A minibinder for Excinuclease ABC subunit B

One glutamine stood out on our target, Excinuclease ABC subunit B from Alphaproteobacteria. It sat on a loop, with side chains from the first and second helices of a 71-residue minibinder gathered around it.

The target sequence was: MRFLIALTALATPVHAWDFSPTPICTLSHAEATADIAVTYDHATRLYAIAITSEDGWPSAPAFSMRFDGGQPNTISTTRHQTSGQTLTVTDTGFGNVLDGLAFNTTATAFTQTAAVTVSLAGAAAEVEKFRACATAPTA

The binder began as: QNGFNENPGDVFKLTITHILEEQLELKKQGASKEELQKKYDEALKVKSRFPGVKNEEADERIEKLKKIAEQ

Folding the sequences together gives this model.
């Protein structure tokens, strides 16, 4: 007679990727130790990504994101800003960010001293909504 | 246009160079062998996050980080 032992795994809460069109186009995801938001503001025509990490973002000369599990890619910048626990990149175009989020299963945001890895499960559908919001006419 | 427009190889080299500069400053300040080793470990972690990216100057600087940590 065999019995099955049910192994109850302790799982951290994982929130799905979410999209909101208001007040500005906002793509967001939260995990236990990190939050990530991608925004597009029609008034300024600027994209931004903000990554908040429990462990913080010490000053660093460069910032990168690595996407894995589909169309792997690494994208890099020296135009990031850090304020305590939040790192931000702002620019007029985020095609490589959005492709990375849409076509992979994990993203790792990193500097020389800090790294955050998040799940991209469910991200593709929300990225599609975000792109539609960002490219919508402002009639 | 893309907000992430730097070449990853250039960023790899820039980042390793910055780590080496910090290690050399720590050495000037009399930092322990353990603290110098942490800088070499940091550089190895950075290299692992740039798979398939080659940069001879960065690799030379990683080797220098190793030698300083071993002194």
């Amino acid at each position: 007679m065999r019995f099955l032992i049910a192994l109850t795994a302790l799982a951290t809460p994982v929130h799905a990727w979410d999209f909101s069109p208001t007040p500005i186009c906002t793509l967001s995801h939260a995990e236990a130790t990190a939050d990530i938001a991608v925004t597009y503001d029609h008034a300024t025509r600027l994209y931004a990504i903000a990554i908040t990490s429990e462990d913080g973002w010490p000053s660093a000369p460069a910032f990168s994101m690595r996407f894995d599990g589909g169309q792997p890619n690494t994208i890099s910048t020296t135009r990031h800003q850090t304020s305590g626990q939040t790192l931000t990149v702002t620019d007029t175009g985020f095609g490589n960010v959005l492709d990375g989020l849409a076509f992979n299963t994990t993203a790792t945001a990193f500097t020389q001293t800090a790294a955050v890895t998040v799940s991209l499960a469910g991200a593709a559908a929300e990225v599609e909504k975000f792109r539609a919001c960002a490219t919508a006419p402002t009639a | 246009q893309n907000g992430f427009n730097e070449n990853p190889g250039d960023v790899f080299k820039l980042t390793i160079t910055h780590i080496l500069e910090e290690q050399l400053e720590l050495k000037k300040q009399g930092a322990s062998k353990e603290e110098l080793q942490k800088k070499y470990d940091e550089a190895l972690k950075v290299k692992s996050r740039f798979p398939g990216v080659k940069n001879e100057e960065a690799d030379e600087r990683i080797e220098k980080l190793k030698k300083i940590a071993e002194q």

That glutamine was Gln112. Nearby, the binder's opening loop ran along the target strand carrying Ser76 and tucked its own Phe4 into a largely hydrophobic pocket. Every structure and outcome here was a computed prediction, and none was measured at the bench. Each step was compared with the incumbent, the best design up to then.

Step 1. In the binder's first helix, the edits were Val11 to Glu and Ile19 to Val. Val11 had rested on the target's Ala62 and Ser76, and Ile19 on Gln112. Predicted affinity decreased sharply. The variant could not be placed reliably, so its contacts were unknown. Burying a charge at position 11 may have been costly, though the shorter residue 19 could have contributed.

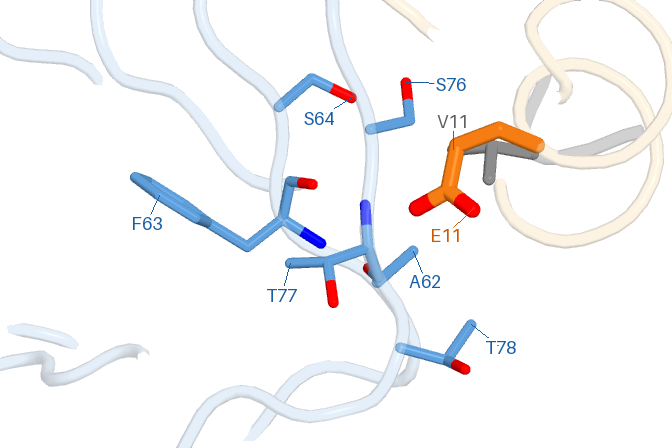
Val11 to Glu, overlaid on the earlier pose, with the old side chain gray, the new one orange and target residues, including Ala62 and Ser76, blue. Dashes in these pictures mark polar contacts in a single prediction; the description keeps to bonds found in a majority of the models.

Step 2. Next came Leu14 to Val and Val46 to Glu, at binder positions touching the target's Pro61 and Gln112, respectively. This design was predicted to bind far worse. Val14 made no lasting contact and Glu46 only grazed Gln112, suggesting that both helices had lost useful packing.

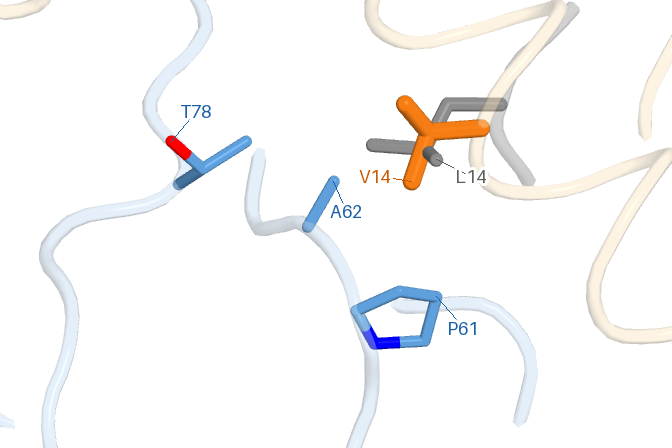
Leu14 to Val near the target's Pro61 and Ala62.

Step 3. Phe4 to Ser was paired with Val46 to Glu. The binder's ring had nestled among the target's Ile49, Phe63, Met65, Ile75, Val89 and Val97, while the valine met Gln112. The pair was expected to hurt badly. Ser4 hydrogen-bonded to the target's Arg79 and Asp91, and Glu46 made only glancing contact. Those bonds probably could not repay an emptied pocket, although neither edit was tested alone.

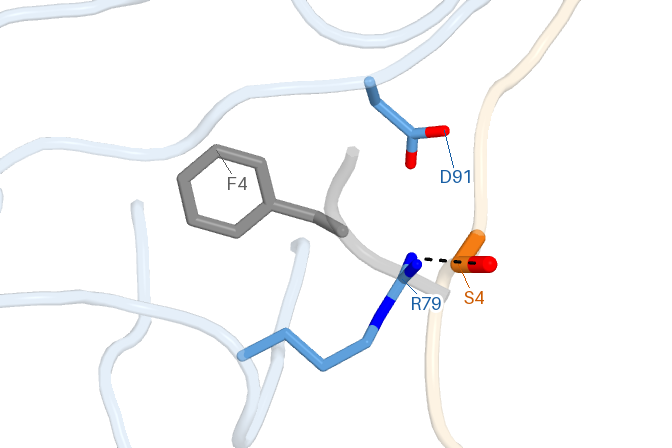
Phe4 to Ser by the target's Arg79 and Asp91, with the old binder overlaid on the new pose.

Step 4. Thr15 to Asp and Arg49 to Glu changed binder residues lying against the target's Gln112 and Phe110, respectively. A large decrease in predicted affinity followed. Yet both contacts survived, and Glu49 gained a salt bridge to the target's Arg66. Contacts explained little here; perhaps stripping water from the new carboxylates cost more than the bridge returned.

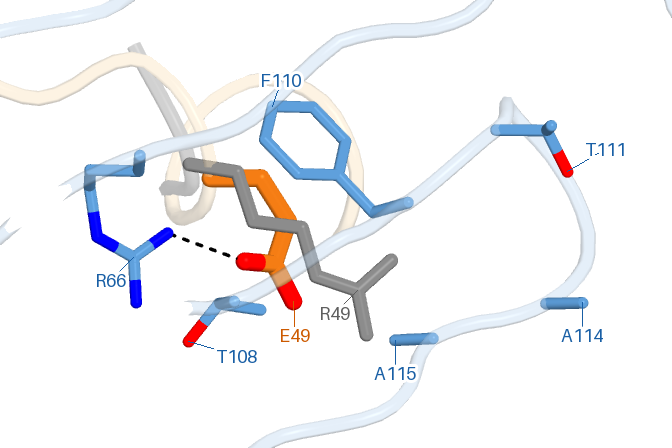
Arg49 to Glu beside the target's Arg66 and Phe110.

Step 5. The binder's opening loop received Gly3 to Met and Asn5 to Leu. The old backbones had paired with the target's Gly93 and Ser76, and Asn5 also bonded to Arg79. The variant was predicted to bind worse. Met3 reached the target's Val89, Asp91 and Phe94 but lost the Gly93 bond, while Leu5 kept only its backbone pairing. The loop may have needed glycine's freedom to bend.

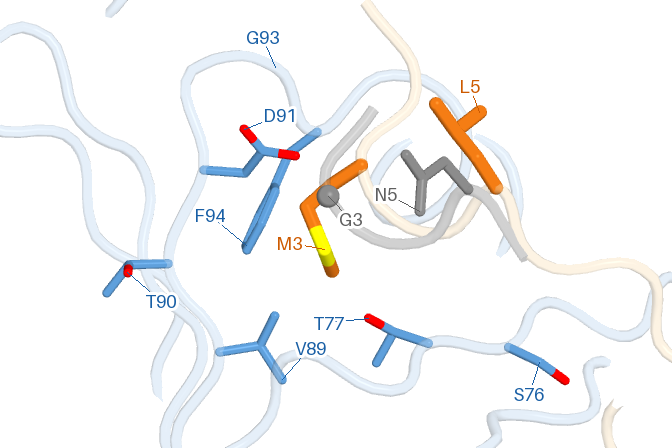
Gly3 to Met and Asn5 to Leu, with the target's Ser76, Gly93 and Phe94.

Step 6. Glu6 to Gln came with Glu22 to His. These binder glutamates had hydrogen-bonded to the target's Thr78 and Gln112, respectively. Predicted affinity decreased. Gln6 stayed on the target strand but let go of Thr78, and His22 had no regular partner. Plausibly, histidine lacked the reach and charge to hold Gln112, but the two losses were not separated.

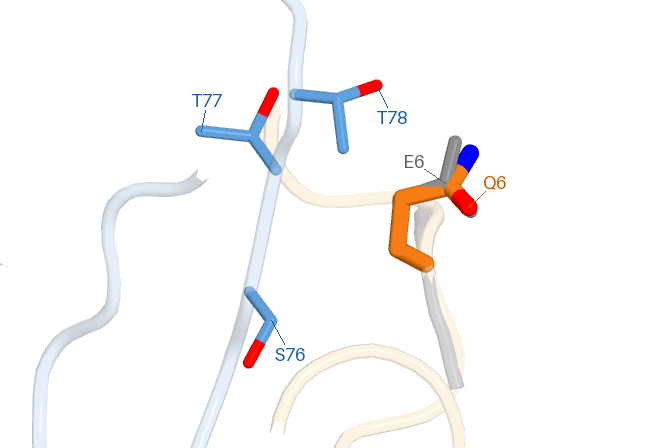
Glu6 to Gln along the target's Ser76, Thr77 and Thr78.

Step 7. The binder then took Glu42 to Met and Pro51 to Gly. Glu42 had leaned on the target's Gln112, and Pro51 on Arg66. Together they were expected to help, and this design became the incumbent. Met42 settled on the target's Thr113. Gly51 scarcely met Arg66, but the binder's Arg49 gained a backbone hydrogen bond to it. Either nonpolar packing or a more pliable loop might have seated the second helix better.

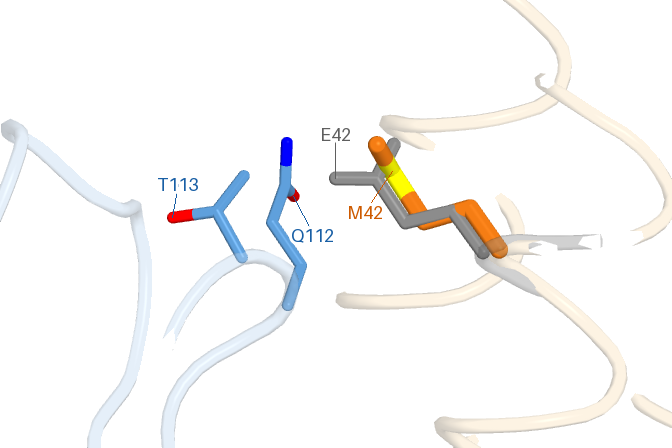
Glu42 to Met beside the target's Gln112 and Thr113.

Step 8. Glu6 to Asn and Val53 to Leu altered binder residues touching the target's Ser76 through Thr78, and Thr74, respectively. Predicted affinity hardly moved, so the incumbent stayed. Asn6 kept the strand pairing and bonded to the backbone of Thr78, while Leu53 lost a contact that was apparently dispensable.

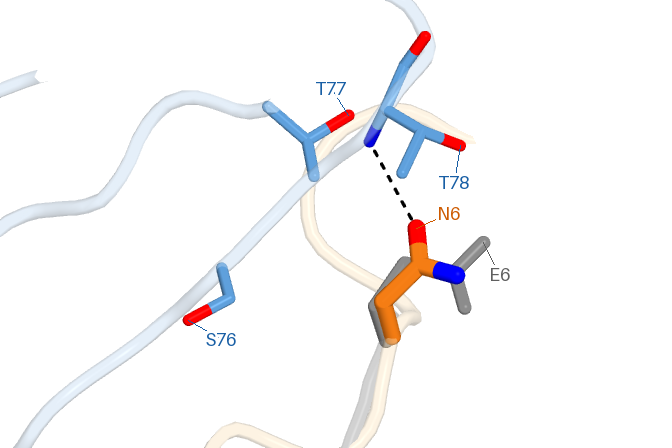
Glu6 to Asn along the target's Ser76, Thr77 and Thr78.

Step 9. Asn2 to Pro accompanied Arg49 to Leu. The binder's Asn2 had touched the target's Asn96; its Arg49 had lain on Phe110 and Ala115 and bonded to Arg66 and Thr111. Predicted affinity increased, and both edits were carried forward. Pro2 brushed the target's Asp91 through Gly93, and Leu49 gave up only the Thr111 bond. Leucine likely suited that nonpolar patch, though proline may also have steadied the loop.

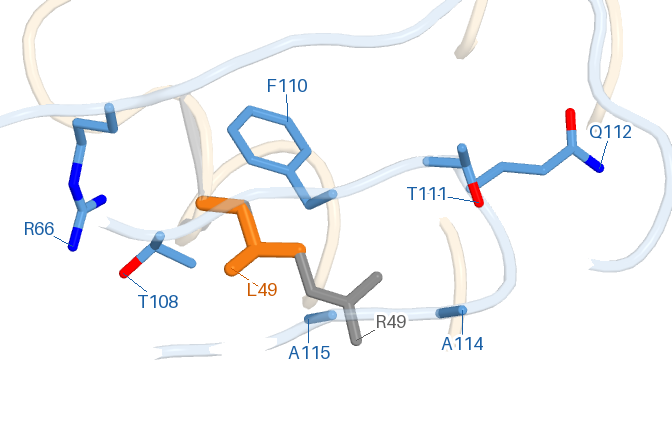
Arg49 to Leu among the target's Arg66, Phe110 and Ala115.

Step 10. Back in the binder's first helix came Val11 to Ile and His18 to Asn. Valine had touched the target's Ser76, while histidine touched Pro61 and bonded to Gln112. The variant was predicted to bind about as well and was set aside. Both replacements reproduced those contacts, presumably because their chemistry was close enough.

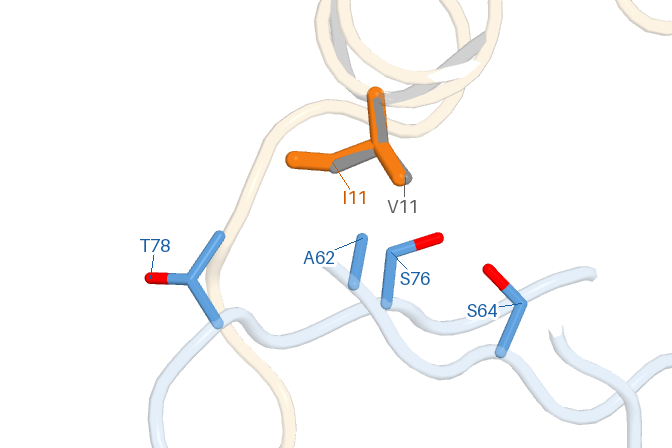
Val11 to Ile near the target's Ala62 and Ser76.

Step 11. Leu24 to Lys and Lys64 to Glu fell in the binder's first and third helices, where neither residue had consistently met the target. They were expected neither to help nor to hurt, and the incumbent remained. The new charges also stayed off the interface, which probably explained it.

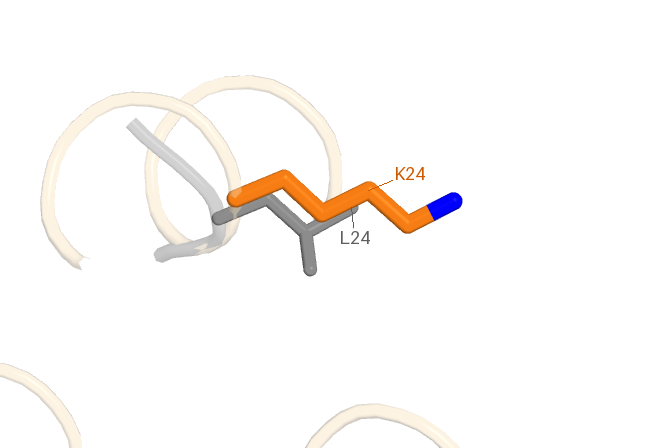
Leu24 to Lys, with no target residue near enough to draw.

Step 12. Val11 to Ile returned, now with Ser48 to Glu. The binder's valine had touched the target's Ser76, and its serine had a backbone hydrogen bond to Arg66. Predicted affinity stayed level, and neither edit was kept. Ile11 additionally reached the target's Ala62, to no evident benefit. Glu48 preserved the backbone bond, which need not depend on a particular side chain.

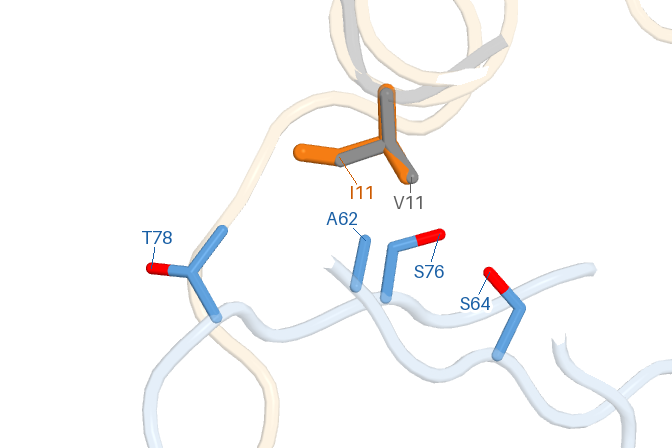
Val11 to Ile with the target's Ala62, Ser64 and Ser76.

Step 13. Pro2 to Asn, a reversion, joined Phe50 to Met. The binder's proline had skimmed the target's Asp91 through Gly93, and its ring had covered Ser64, Thr74 and Phe110. With little change in predicted affinity, the incumbent held. Asn2 skimmed the same stretch, and Met50 retained only Phe110. This hinted that position 50 was tolerant, and that Leu49 had mattered more than Pro2 in step 9.

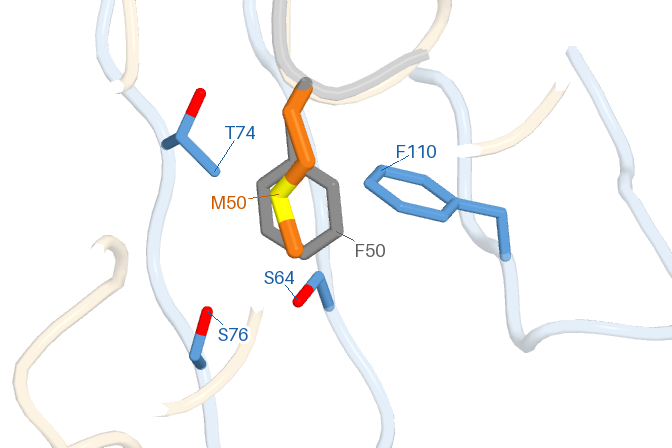
Phe50 to Met by the target's Ser64, Thr74 and Phe110.

Step 14. Glu6 to Gln was tried with Phe50 to Tyr. The binder's glutamate had bonded to the target's Thr78, and its ring had met Ser64, Thr74 and Phe110. Binding was predicted to be much the same, leaving the incumbent in place. Tyr50 added a hydrogen bond to Ser64 as Gln6 lost the one to Thr78. Either the effects cancelled or both bonds were worth little.

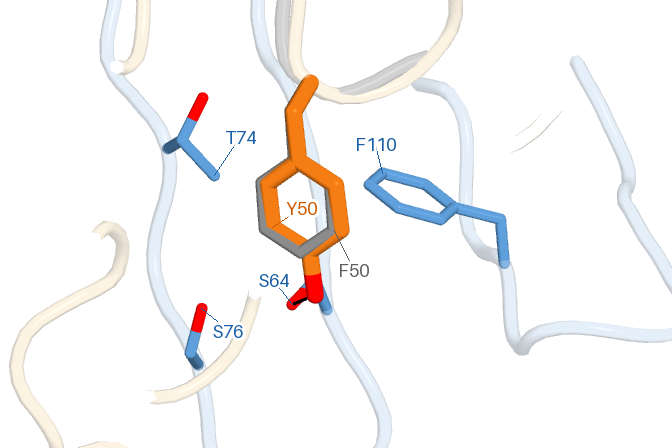
Phe50 to Tyr by the target's Ser64, Thr74 and Phe110.

Step 15. Phe4 to Tyr and Glu6 to Lys changed the binder's pocket residue and its link to the target's Thr78. These edits were expected to hurt. Tyr4 occupied the same pocket but lost the backbone bond to the target's Asn96, and Lys6 lost Thr78. A hydroxyl may have been unwelcome among hydrophobic side chains, though lysine could have shared the blame.

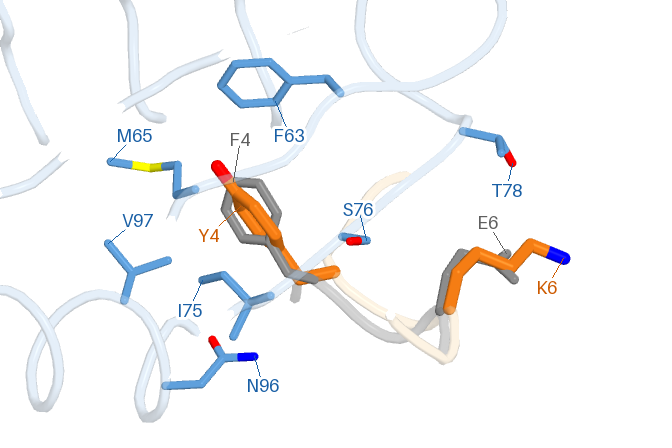
Phe4 to Tyr and Glu6 to Lys, with the target's Phe63, Met65, Thr78 and Asn96.

Step 16. The binder's second helix took Ser48 to Trp and Phe50 to Asn. Ser48 had bonded to the target's Arg66, and Phe50 had rested on Ser64, Thr74 and Phe110. Predicted affinity was essentially unchanged, and the edits were dropped. Trp48 found no stable contact and Asn50 only faint ones. Perhaps these positions contributed little, or new backbone bonds from the binder's opening loop compensated.

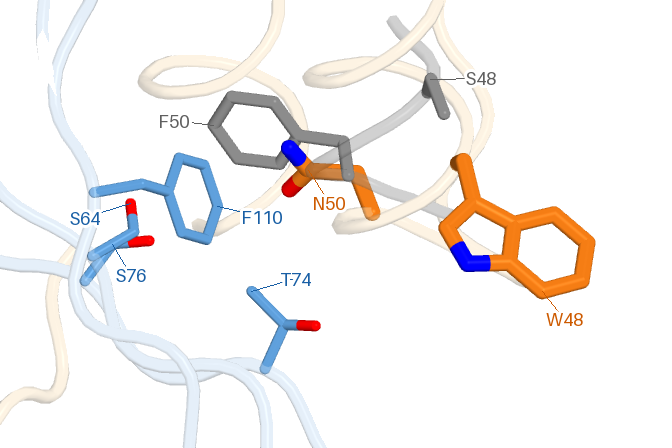
Phe50 to Asn and Ser48 to Trp, with the target's Thr74 and Phe110.

Step 17. Asn5 to Asp came with Gln29 to Ala. The binder's Asn5 had paired backbones with the target's Ser76, while its Gln29 lay off the interface. No real difference in binding was predicted, and the incumbent stood. Ala29 remained uninvolved; Asp5 kept the pairing and added a salt bridge to the target's Arg79. Competition from water may have left that bridge little net value.

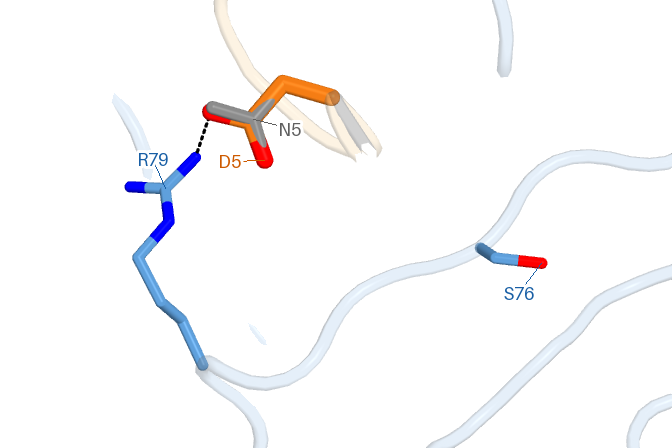
Asn5 to Asp beside the target's Ser76 and Arg79.

Step 18. Phe4 to Gly and Leu49 to Phe replaced the binder's pocket ring and its leucine on the target's Phe110 and Ala115. The result was predicted to bind worse. Gly4 hardly met the target, whereas Phe49 spread onto the target's Arg66 and Thr108 as well. As in step 3, contacts elsewhere seemed unable to make up for a vacant pocket.

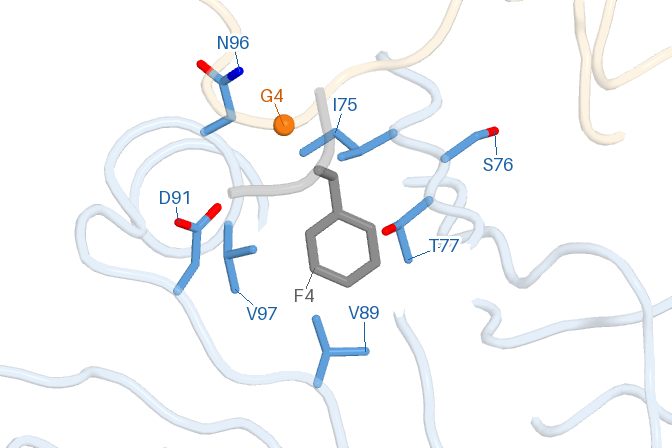
Phe4 to Gly among the target's Ile75, Val89 and Val97.

Step 19. Asn7 to Pro, just before the binder's first helix, was paired with Lys38 to Ala in its second. Neither old residue had a persistent target contact. Predicted affinity increased, making this the incumbent. The new residues had no such contact either, but the binder's Pro2 now touched the target's Thr92 and its Phe4 reached Phe94, while some helix contacts were lost. The effect was presumably indirect, perhaps through proline stiffening the loop.

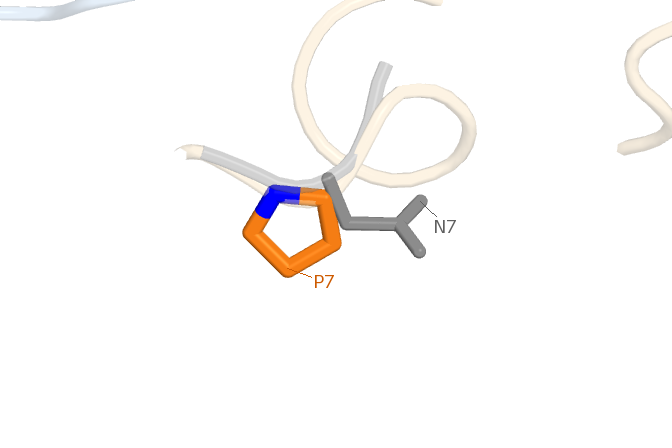
Asn7 to Pro, with no target residue close enough to show.

The design from step 19 was the best overall, and was predicted to bind far better than the start. It carried Asn2 to Pro, Asn7 to Pro, Lys38 to Ala, Glu42 to Met, Arg49 to Leu and Pro51 to Gly.

Its sequence was: QPGFNEPPGDVFKLTITHILEEQLELKKQGASKEELQAKYDMALKVKSLFGGVKNEEADERIEKLKKIAEQ

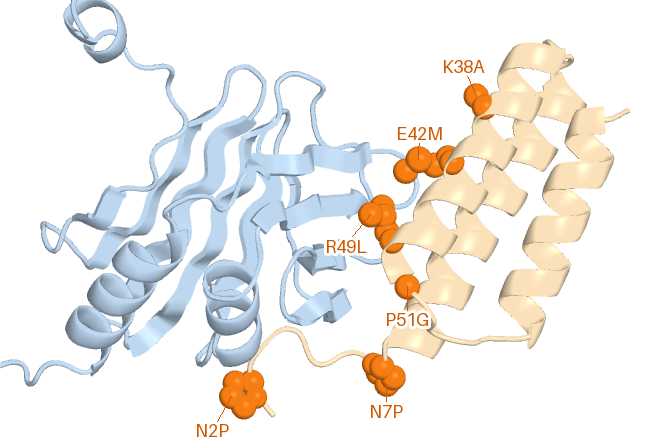
The final complex, with the target pale blue, the binder pale orange and side chains that differ from the start as orange spheres.

So what did this target want? The predictions favored a binder with Phe4 in the hydrophobic pocket, glycine just before it, and the backbone of residues 5 and 6 paired with the target's Ser76. In the binder's first helix, they favored valine or isoleucine at 11, leucine at 14 against the target's Pro61, and Thr15, Ile19 and a hydrogen-bonding Glu22 around the target's Gln112. In the second, they favored nonpolar Met42, Val46 and Leu49 over the target surface from Phe110 to Ala114, while binder positions 48 and 50 were forgiving.

With the caution that every edit came in a pair, the predictions argued against shrinking the binder's Phe4 or giving it a hydroxyl, and against acidic side chains at its packing positions 11, 15, 46 and 49. An added salt bridge was no assurance of higher predicted affinity.